Side-chain choices in a minibinder against a Sporosarcina DUF2383 protein

The target is a DUF2383 domain-containing protein from Sporosarcina.

Target sequence: MAISRKDYLQKIIRLHERLIIASEEYEGISEEFIEKQELDIPAMKEQWLVKVEEFKQILADMNALEIPNAFQTEGKELQEAYATFVSCVEEKTEKFSVEAMENGVLDALQSKEMHAAEDMEELIESMFEK

Starting binder sequence: LERFLRSIARILENAPPGQKRKAAKIFNFLYKKSLLVMRMAEKFDEKFSGKLKEDDEAAEEEN

Predicted structure:
């Protein structure tokens, strides 16, 4: 079924809202532990991994959207940016440790995640400007 | 976010000296991610969230 440009953009915006909510909930886990003065890394990772499953579902829903002809380039790049973001969040969560913090692995993953998020925002904005 | 920073400062003041540097690196990493997510949410509210509300209002008015 061909999806209209308007319908596609609405679905993209709803998925991006889901991504932001999931990101806020993921970050809220660390804030909760820090406010309680409990920096329990294994417990934080357990809760973070539950949120990783929502990120993976968001990616699956993004990949399932049919991209209208008008947005073929931007839509494919958006799928790639979402995949990079989710992959970085998952790997960062799985590798979270003092050692991975000290050797720069987590910083590199977070940098890739940040750039992917910037790409998402630019791609969505450009599609609305068309 | 300000309470988050105050909690970090309290923990660092009470930490044993040998552990303060490691704790500070972990907290700085977590703080930077929290700032990123806050910026993502603010940009969405400024540029995109209104487009969702317009559709919801139009759907409700058809009744």
């Amino acid at each position: 079924m061909a999806i209209s440009r308007k319908d596609y953009l609405q679905k993209i915006i709803r998925l991006h809202e889901r991504l932001i909510i999931a990101s806020e909930e993921y970050e809220g886990i660390s804030e909760e532990f820090i406010e309680k003065q409990e920096l329990d890394i294994p417990a934080m990772k357990e809760q973070w991994l539950v949120k990783v499953e929502e990120f993976k579902q968001i990616l699956a829903d993004m990949n399932a959207l049919e991209i209208p002809n008008a947005f073929q380039t931007e839509g494919k790049e958006l799928q790639e940016a979402y995949a990079t973001f989710v992959s970085c969040v998952e790997e960062k969560t799985e590798k979270f440790s003092v050692e991975a913090m000290e050797n720069g692995v987590l910083d590199a993953l977070q940098s890739k995640e940040m750039h992917a998020a910037e790409d998402m925002e630019e791609l969505i904005e450009s599609m609305f400007e068309k | 976010l300000e309470r988050f920073l105050r909690s970090i400062a309290r923990i660092l003041e009470n930490a044993p000296p040998g552990q303060k540097r490691k704790a500070a690196k972990i907290f700085n990493f977590l703080y930077k991610k929290s700032l990123l997510v806050m910026r993502m949410a603010e940009k969405f509210d400024e540029k995109f969230s209104g487009k969702l509300k317009e559709d919801d209002e139009a759907a409700e008015e058809e009744n």

All structures and binding effects described here are computed predictions, not measurements.

The binder's K47 forms a salt bridge with target E125, and its K51 lies against target F128. What happens with K47→A and K51→D together?

Result: Predicted affinity decreases, and the starting design remains the incumbent. The mutant cannot be placed reliably on the target, so its contacts are unknown. Losing positive charge and adding an acid near target glutamates is a plausible cause.

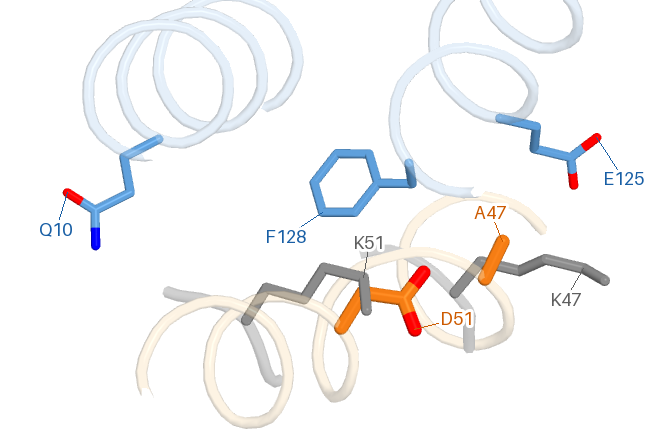
K47→A and K51→D near target Q10, E125 and F128, with old side chains gray, new ones orange and target residues blue. The close-ups each come from a single predicted structure, whose polar contacts are dashed; only those that persist from model to model count as bonds in the text.

Binder K33 touches target Q110 and pairs with E27 and E113, close to the target's positive K92. How does K33→Y fare?

Result: The mutant is a better predicted binder and becomes the incumbent. Y33 rests against target Y26, E27 and Q110 and hydrogen-bonds to E113. Tyrosine probably suits this mixed surface by offering a broad ring and a polar tip without repelling K92.

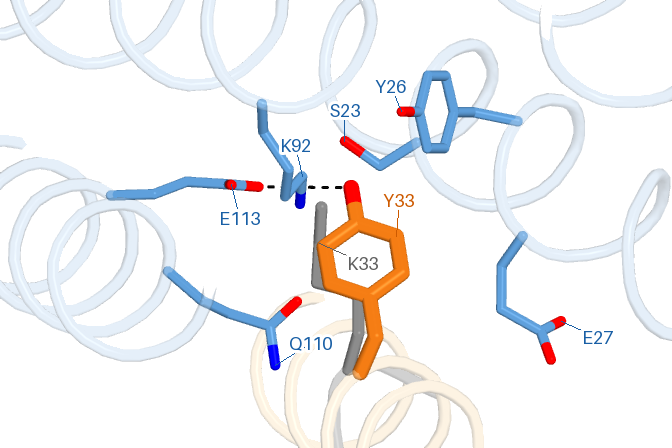
K33→Y among target Y26, E27, K92, Q110 and E113.

Binder D55 only grazes target K6 and Q10 in the incumbent. What does D55→L do?

Result: Predicted affinity increases, and the edit is kept. L55 meets target K6, L9, Q10 and F128. Removing a charge from beside the nonpolar L9 and F128 may matter at least as much as the added contact.

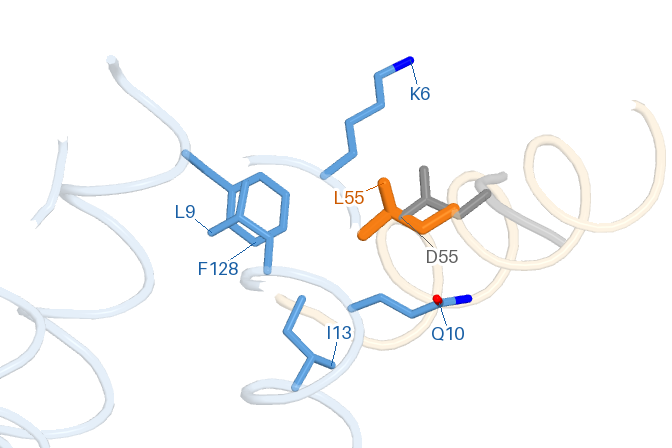
D55→L beside target K6, L9, Q10 and F128.

Next door, binder D56 hydrogen-bonds to target Q10 and pairs with R14. Does lengthening it with D56→E matter?

Result: The edit is predicted to be tolerated, without gain, so D56 stays. E56 loses the hydrogen bond but retains the salt bridge, suggesting that either acid can serve target R14.

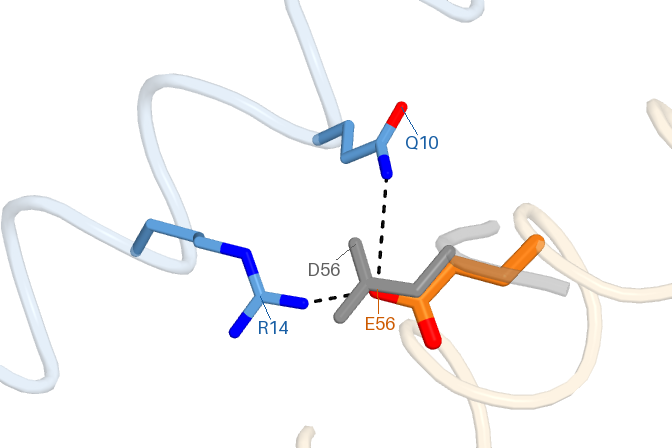
D56→E with target Q10 and R14.

Midway along the second helix, binder M40 reaches target F85, M114 and A117. What follows from M40→V?

Result: The edit is predicted to diminish binding and is dropped. V40 touches only target I20, so the branched valine is probably too short for the nonpolar patch that methionine reaches.

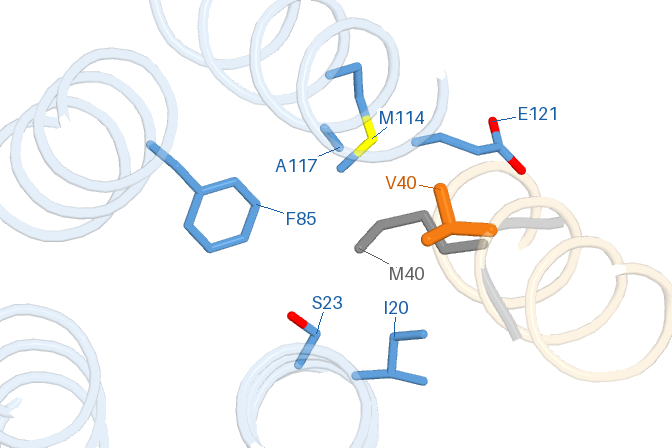
M40→V near target I20, F85, M114 and A117.

Binder S34 touches target E27, while binder K43 pairs with target E121. What about S34→L with K43→R?

Result: The pair is predicted to be advantageous, and both edits enter the incumbent. Each residue keeps its partner, and binder K47 gains a salt bridge to target E121. Leucine may also favor the helix more than serine does, but neither edit can be credited alone.

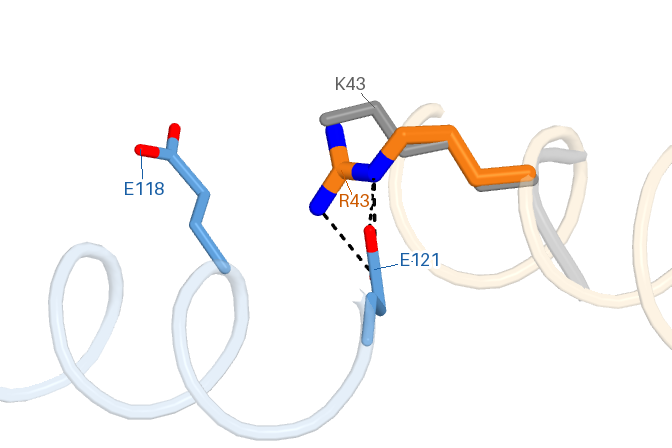
K43→R beside target E118 and E121.

On the first helix, binder I8 just brushes target I34. How does the design respond to I8→S?

Result: Predicted affinity is essentially unchanged, and I8 is retained. Serine makes similarly marginal contact, which suggests that this position contributes little directly.

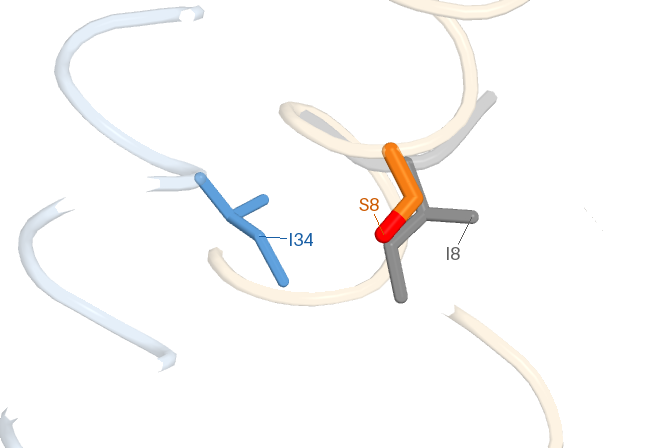
I8→S next to target I34.

Binder K25 pairs with target E102, binder F27 covers target I34 and L39, and binder R43 pairs with target E121. What comes of combining K25→I, F27→I and R43→K?

Result: The combination is predicted to boost binding and becomes the incumbent. I25 lies against target V98, M101 and E102, I27 keeps target L39, and K43 preserves the salt bridge. Binder S7 and I11 gain backbone hydrogen bonds with target Q37. Better nonpolar coverage may contribute, though the edits' effects cannot be separated.

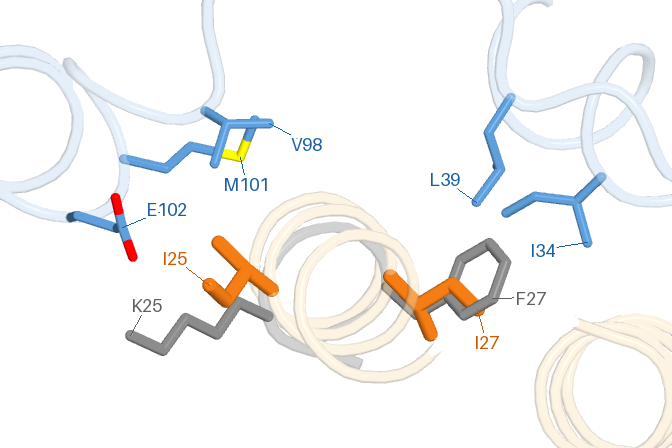
K25→I and F27→I with target I34, L39, V98, M101 and E102.

Binder R21 and K43 pair with target E102 and E121 respectively, and binder F48 sits against target H16, E121, I124 and E125. Where do R21→S, K43→F and F48→P lead?

Result: Predicted affinity decreases sharply, and the incumbent stands. S21 has no stable partner, F43 meets target H16, E121 and E125, and P48 touches only target F128. Proline probably distorts the helix, compounding the loss of the ring at 48 and the original salt bridges.

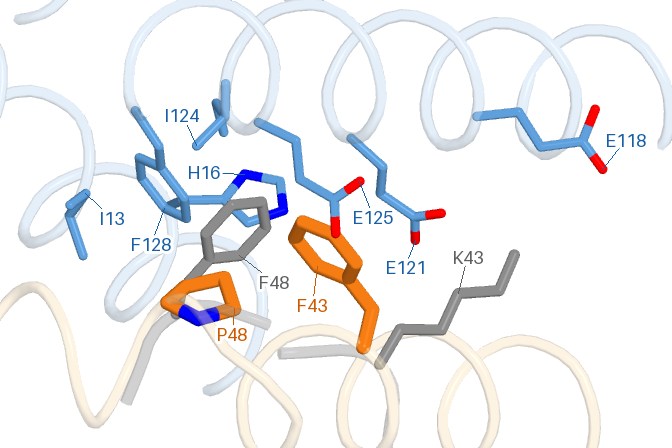
F48→P and K43→F near target H16, E121, I124, E125 and F128.

Binder F4 leans on target E31 and I34, and binder K51 on target F128. What is the effect of F4→G with K51→L?

Result: This is a poorer predicted binder and is set aside. L51 still reaches F128, but G4 scarcely meets I34, and the backbone hydrogen bonds with target Q37 disappear. Glycine may loosen the first helix, although a cost from L51 cannot be excluded.

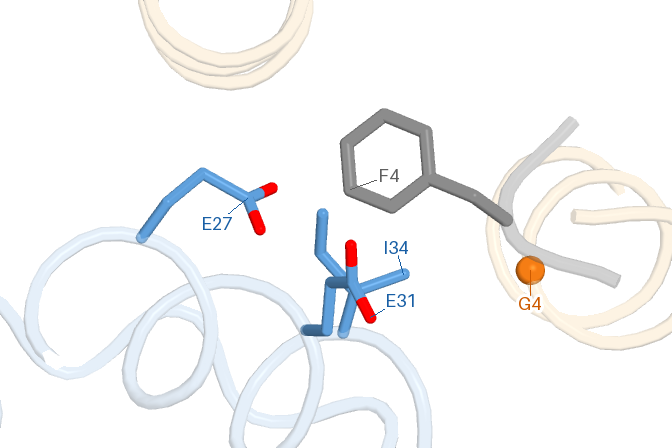
F4→G beside target E27, E31 and I34.

Binder V37 sits against target S23, E24 and E27. What if V37→L accompanies F4→L, which replaces the ring lying on target E31 and I34?

Result: Predicted binding stays about level, so the incumbent is unchanged. L4 keeps the ring's partners, suggesting that another sizeable nonpolar residue can serve there. L37 retains target S23 and E27, while binder M40 loses target F85 and A117.

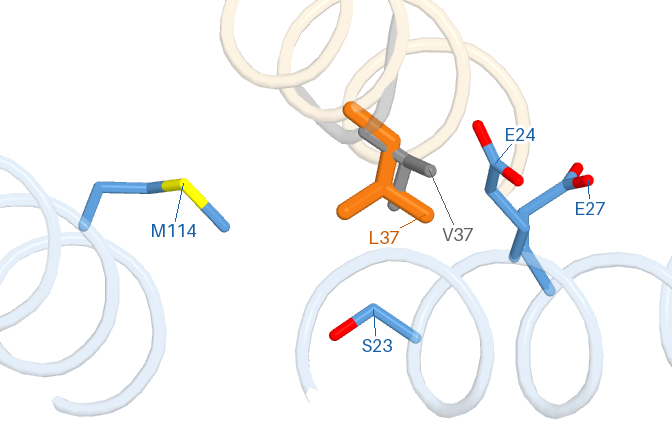
V37→L with target S23, E24, E27 and M114.

Binder K32 pairs with target D107, binder V37 touches target S23, E24 and E27, and binder L52 touches target I13 and R14. How do K32→N, V37→Q and L52→F fare together?

Result: They are predicted to be damaging and are not kept. N32 has no lasting contact, Q37 keeps valine's partners, and F52 adds target E17. The lost salt bridge is one possible cause, and crowding by the larger residues another.

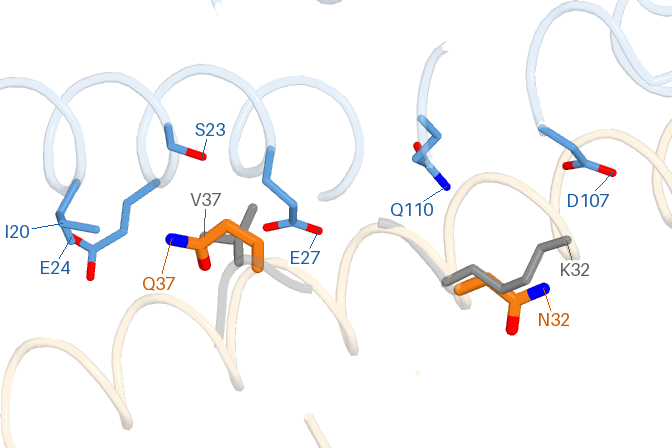
V37→Q and K32→N near target S23, E24, E27 and D107.

Binder L55 nestles among target K6, L9, Q10 and F128. What does L55→Y bring?

Result: Predicted affinity decreases, so leucine stays. Tyrosine touches the same residues, leaving the outcome unexplained by contacts alone. Its bulk or its hydroxyl may fit this site less comfortably.

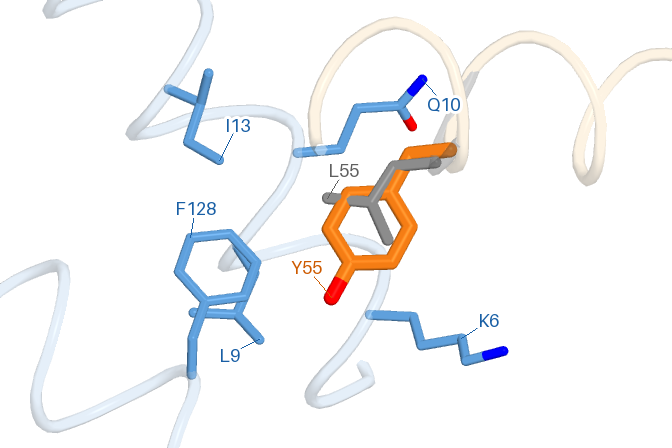
L55→Y among target K6, L9, Q10 and F128.

Binder I27 touches target L39, and binder L30 sits among target S30, I34, W48 and F96. What happens with I27→M and L30→Q?

Result: The mutant is a far poorer predicted binder and is discarded. M27 shifts to target I34, while Q30 hydrogen-bonds to target S30 but loses leucine's other partners. A polar amide is probably ill suited to this largely hydrophobic pocket, though M27 may share the blame.

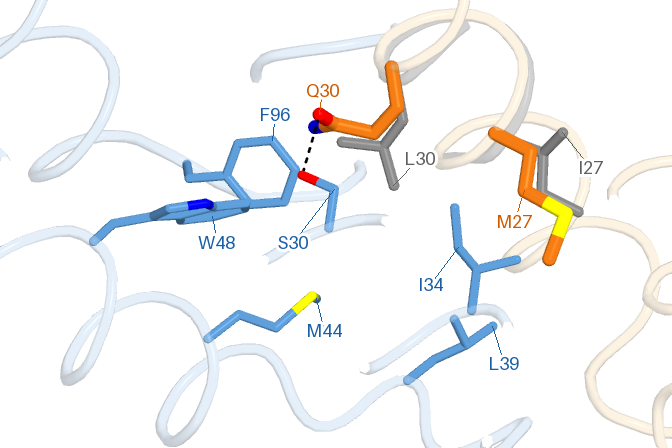
L30→Q and I27→M with target S30, I34, L39, W48 and F96.

Binder L30 occupies that same pocket, binder L52 contacts target I13 and R14, and binder A58 skims target K6. What about L30→Y, L52→R and A58→W?

Result: The set is predicted to diminish binding greatly, and the incumbent holds. Y30 keeps the pocket contacts and adds target M44, while W58 leans on target K6. R52 pairs with target E17 but lies near the positive R14. An overfilled pocket and charge repulsion could each outweigh the new contacts.

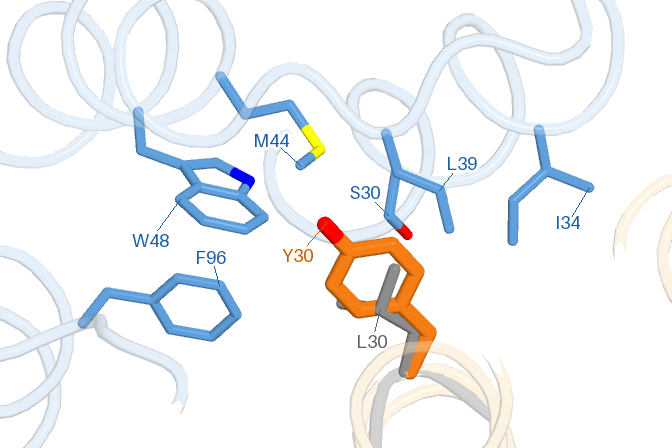
L30→Y among target S30, I34, M44, W48 and F96.

Binder L36 contacts target Q110 and M114, and binder V37 contacts target S23, E24 and E27. How do the polar edits L36→H and V37→N turn out?

Result: They are predicted to be tolerated but bring no advantage and are not adopted. H36 keeps target M114 and hydrogen-bonds to E113, while N37 hydrogen-bonds to the backbone of target S23. These bonds may offset the cost of bringing polar groups into the interface.

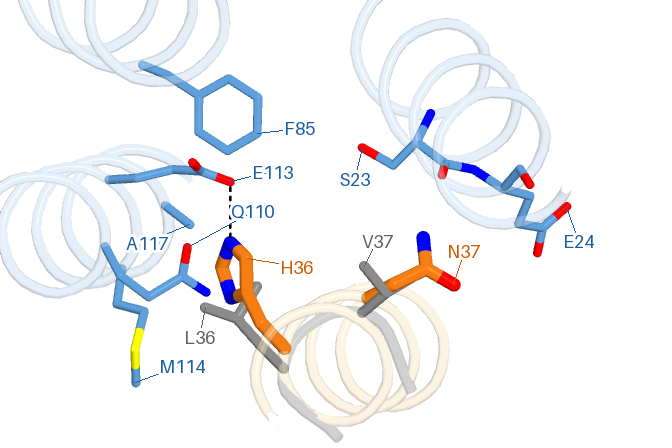
V37→N and L36→H near target S23, E24, Q110, E113 and M114.

Binder L52 touches target I13 and R14, and binder L55 touches target K6, L9, Q10 and F128. What follows from L52→I with L55→A?

Result: Predicted affinity hardly moves, and the incumbent keeps both leucines. I52 retains only target I13, and A55 makes no steady contact. The earlier gain at 55 may therefore owe more to removing aspartate than to adding leucine, although I52 complicates the comparison.

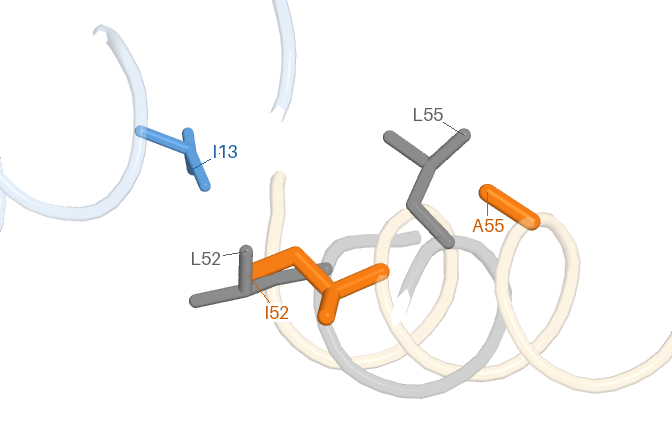
L55→A and L52→I near target I13, with the old binder overlaid on the new pose.

Binder K22 lightly touches target V98, and binder K43 forms a salt bridge with target E121. What do K22→R and K43→S do?

Result: Predicted affinity increases, and the mutant becomes the incumbent. R22 only skims target L39, I41 and V98. S43 hydrogen-bonds to target E121, which now also pairs with binder K47. Serine may leave room for that lysine, but neither edit is tested alone.

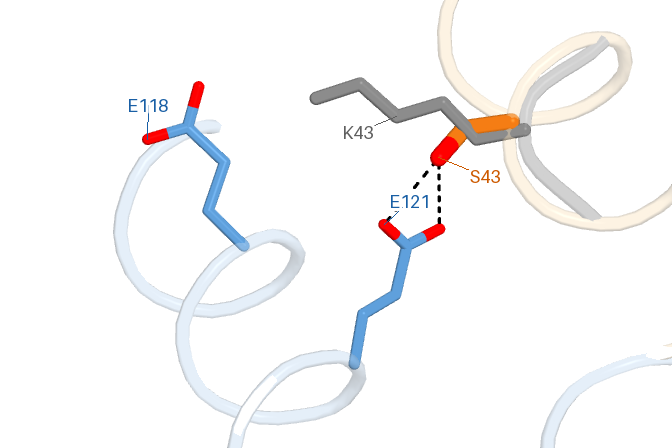
K43→S beside target E118 and E121.

Binder F44 lies across target I13, H16, E17 and I20, and binder K47 pairs with target E121 and E125. How does F44→R with K47→R compare?

Result: The pair is predicted to be damaging and is left out. R47 keeps the salt bridges, while R44 pairs with target E17 and touches I20 but loses I13 and H16. The new charge pair probably cannot replace the aromatic packing.

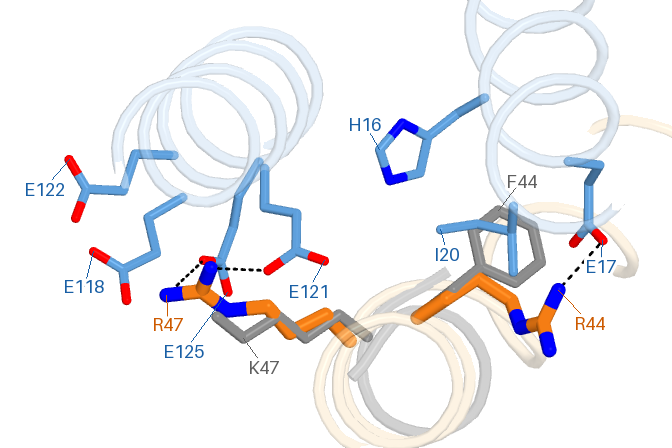
F44→R and K47→R with target H16, E17, I20, E121 and E125.

The best design overall is the incumbent carrying K22→R, K25→I, F27→I, K33→Y, S34→L, K43→S and D55→L. It is a far better predicted binder than the start, and its interface is modelled with confidence.

Final binder sequence: LERFLRSIARILENAPPGQKRRAAIIINFLYKYLLLVMRMAESFDEKFSGKLKELDEAAEEEN

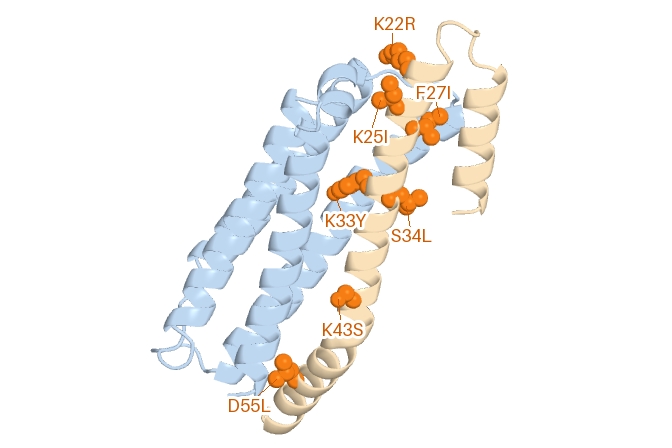
The whole final complex, with the target pale blue, the binder pale orange and side chains that differ from the start as orange spheres.

What, then, does this target want? The predictions favor a nonpolar stripe along the binder's second helix: leucine at 30 for the pocket by target W48 and F96, a long methionine at 40 reaching target F85 and A117, and phenylalanines at 44 and 48 around target I13. They prefer tyrosine to lysine at binder 33, and a modest, uncharged residue at 55. A sizeable nonpolar residue at 4, isoleucines at 25 and 27, and leucine at 34 also appear suitable, although this evidence, like that for 30, 44 and 48, comes from combined edits.

Around the stripe, the favored designs match charges, with binder K32 facing target D107, binder K47 facing target E121 and E125, and an acid at binder 56 facing target R14. Binder positions 8, 36 and 37 accept some polar replacements, and 43 need not be charged. The predictions argue against shortening M40 or placing aspartate or tyrosine at 55. With less certainty about individual blame, they also discourage glutamine or tyrosine at 30, arginine at 44 or 52, an acid at 51, and glycine or proline in place of the helices' aromatic anchors.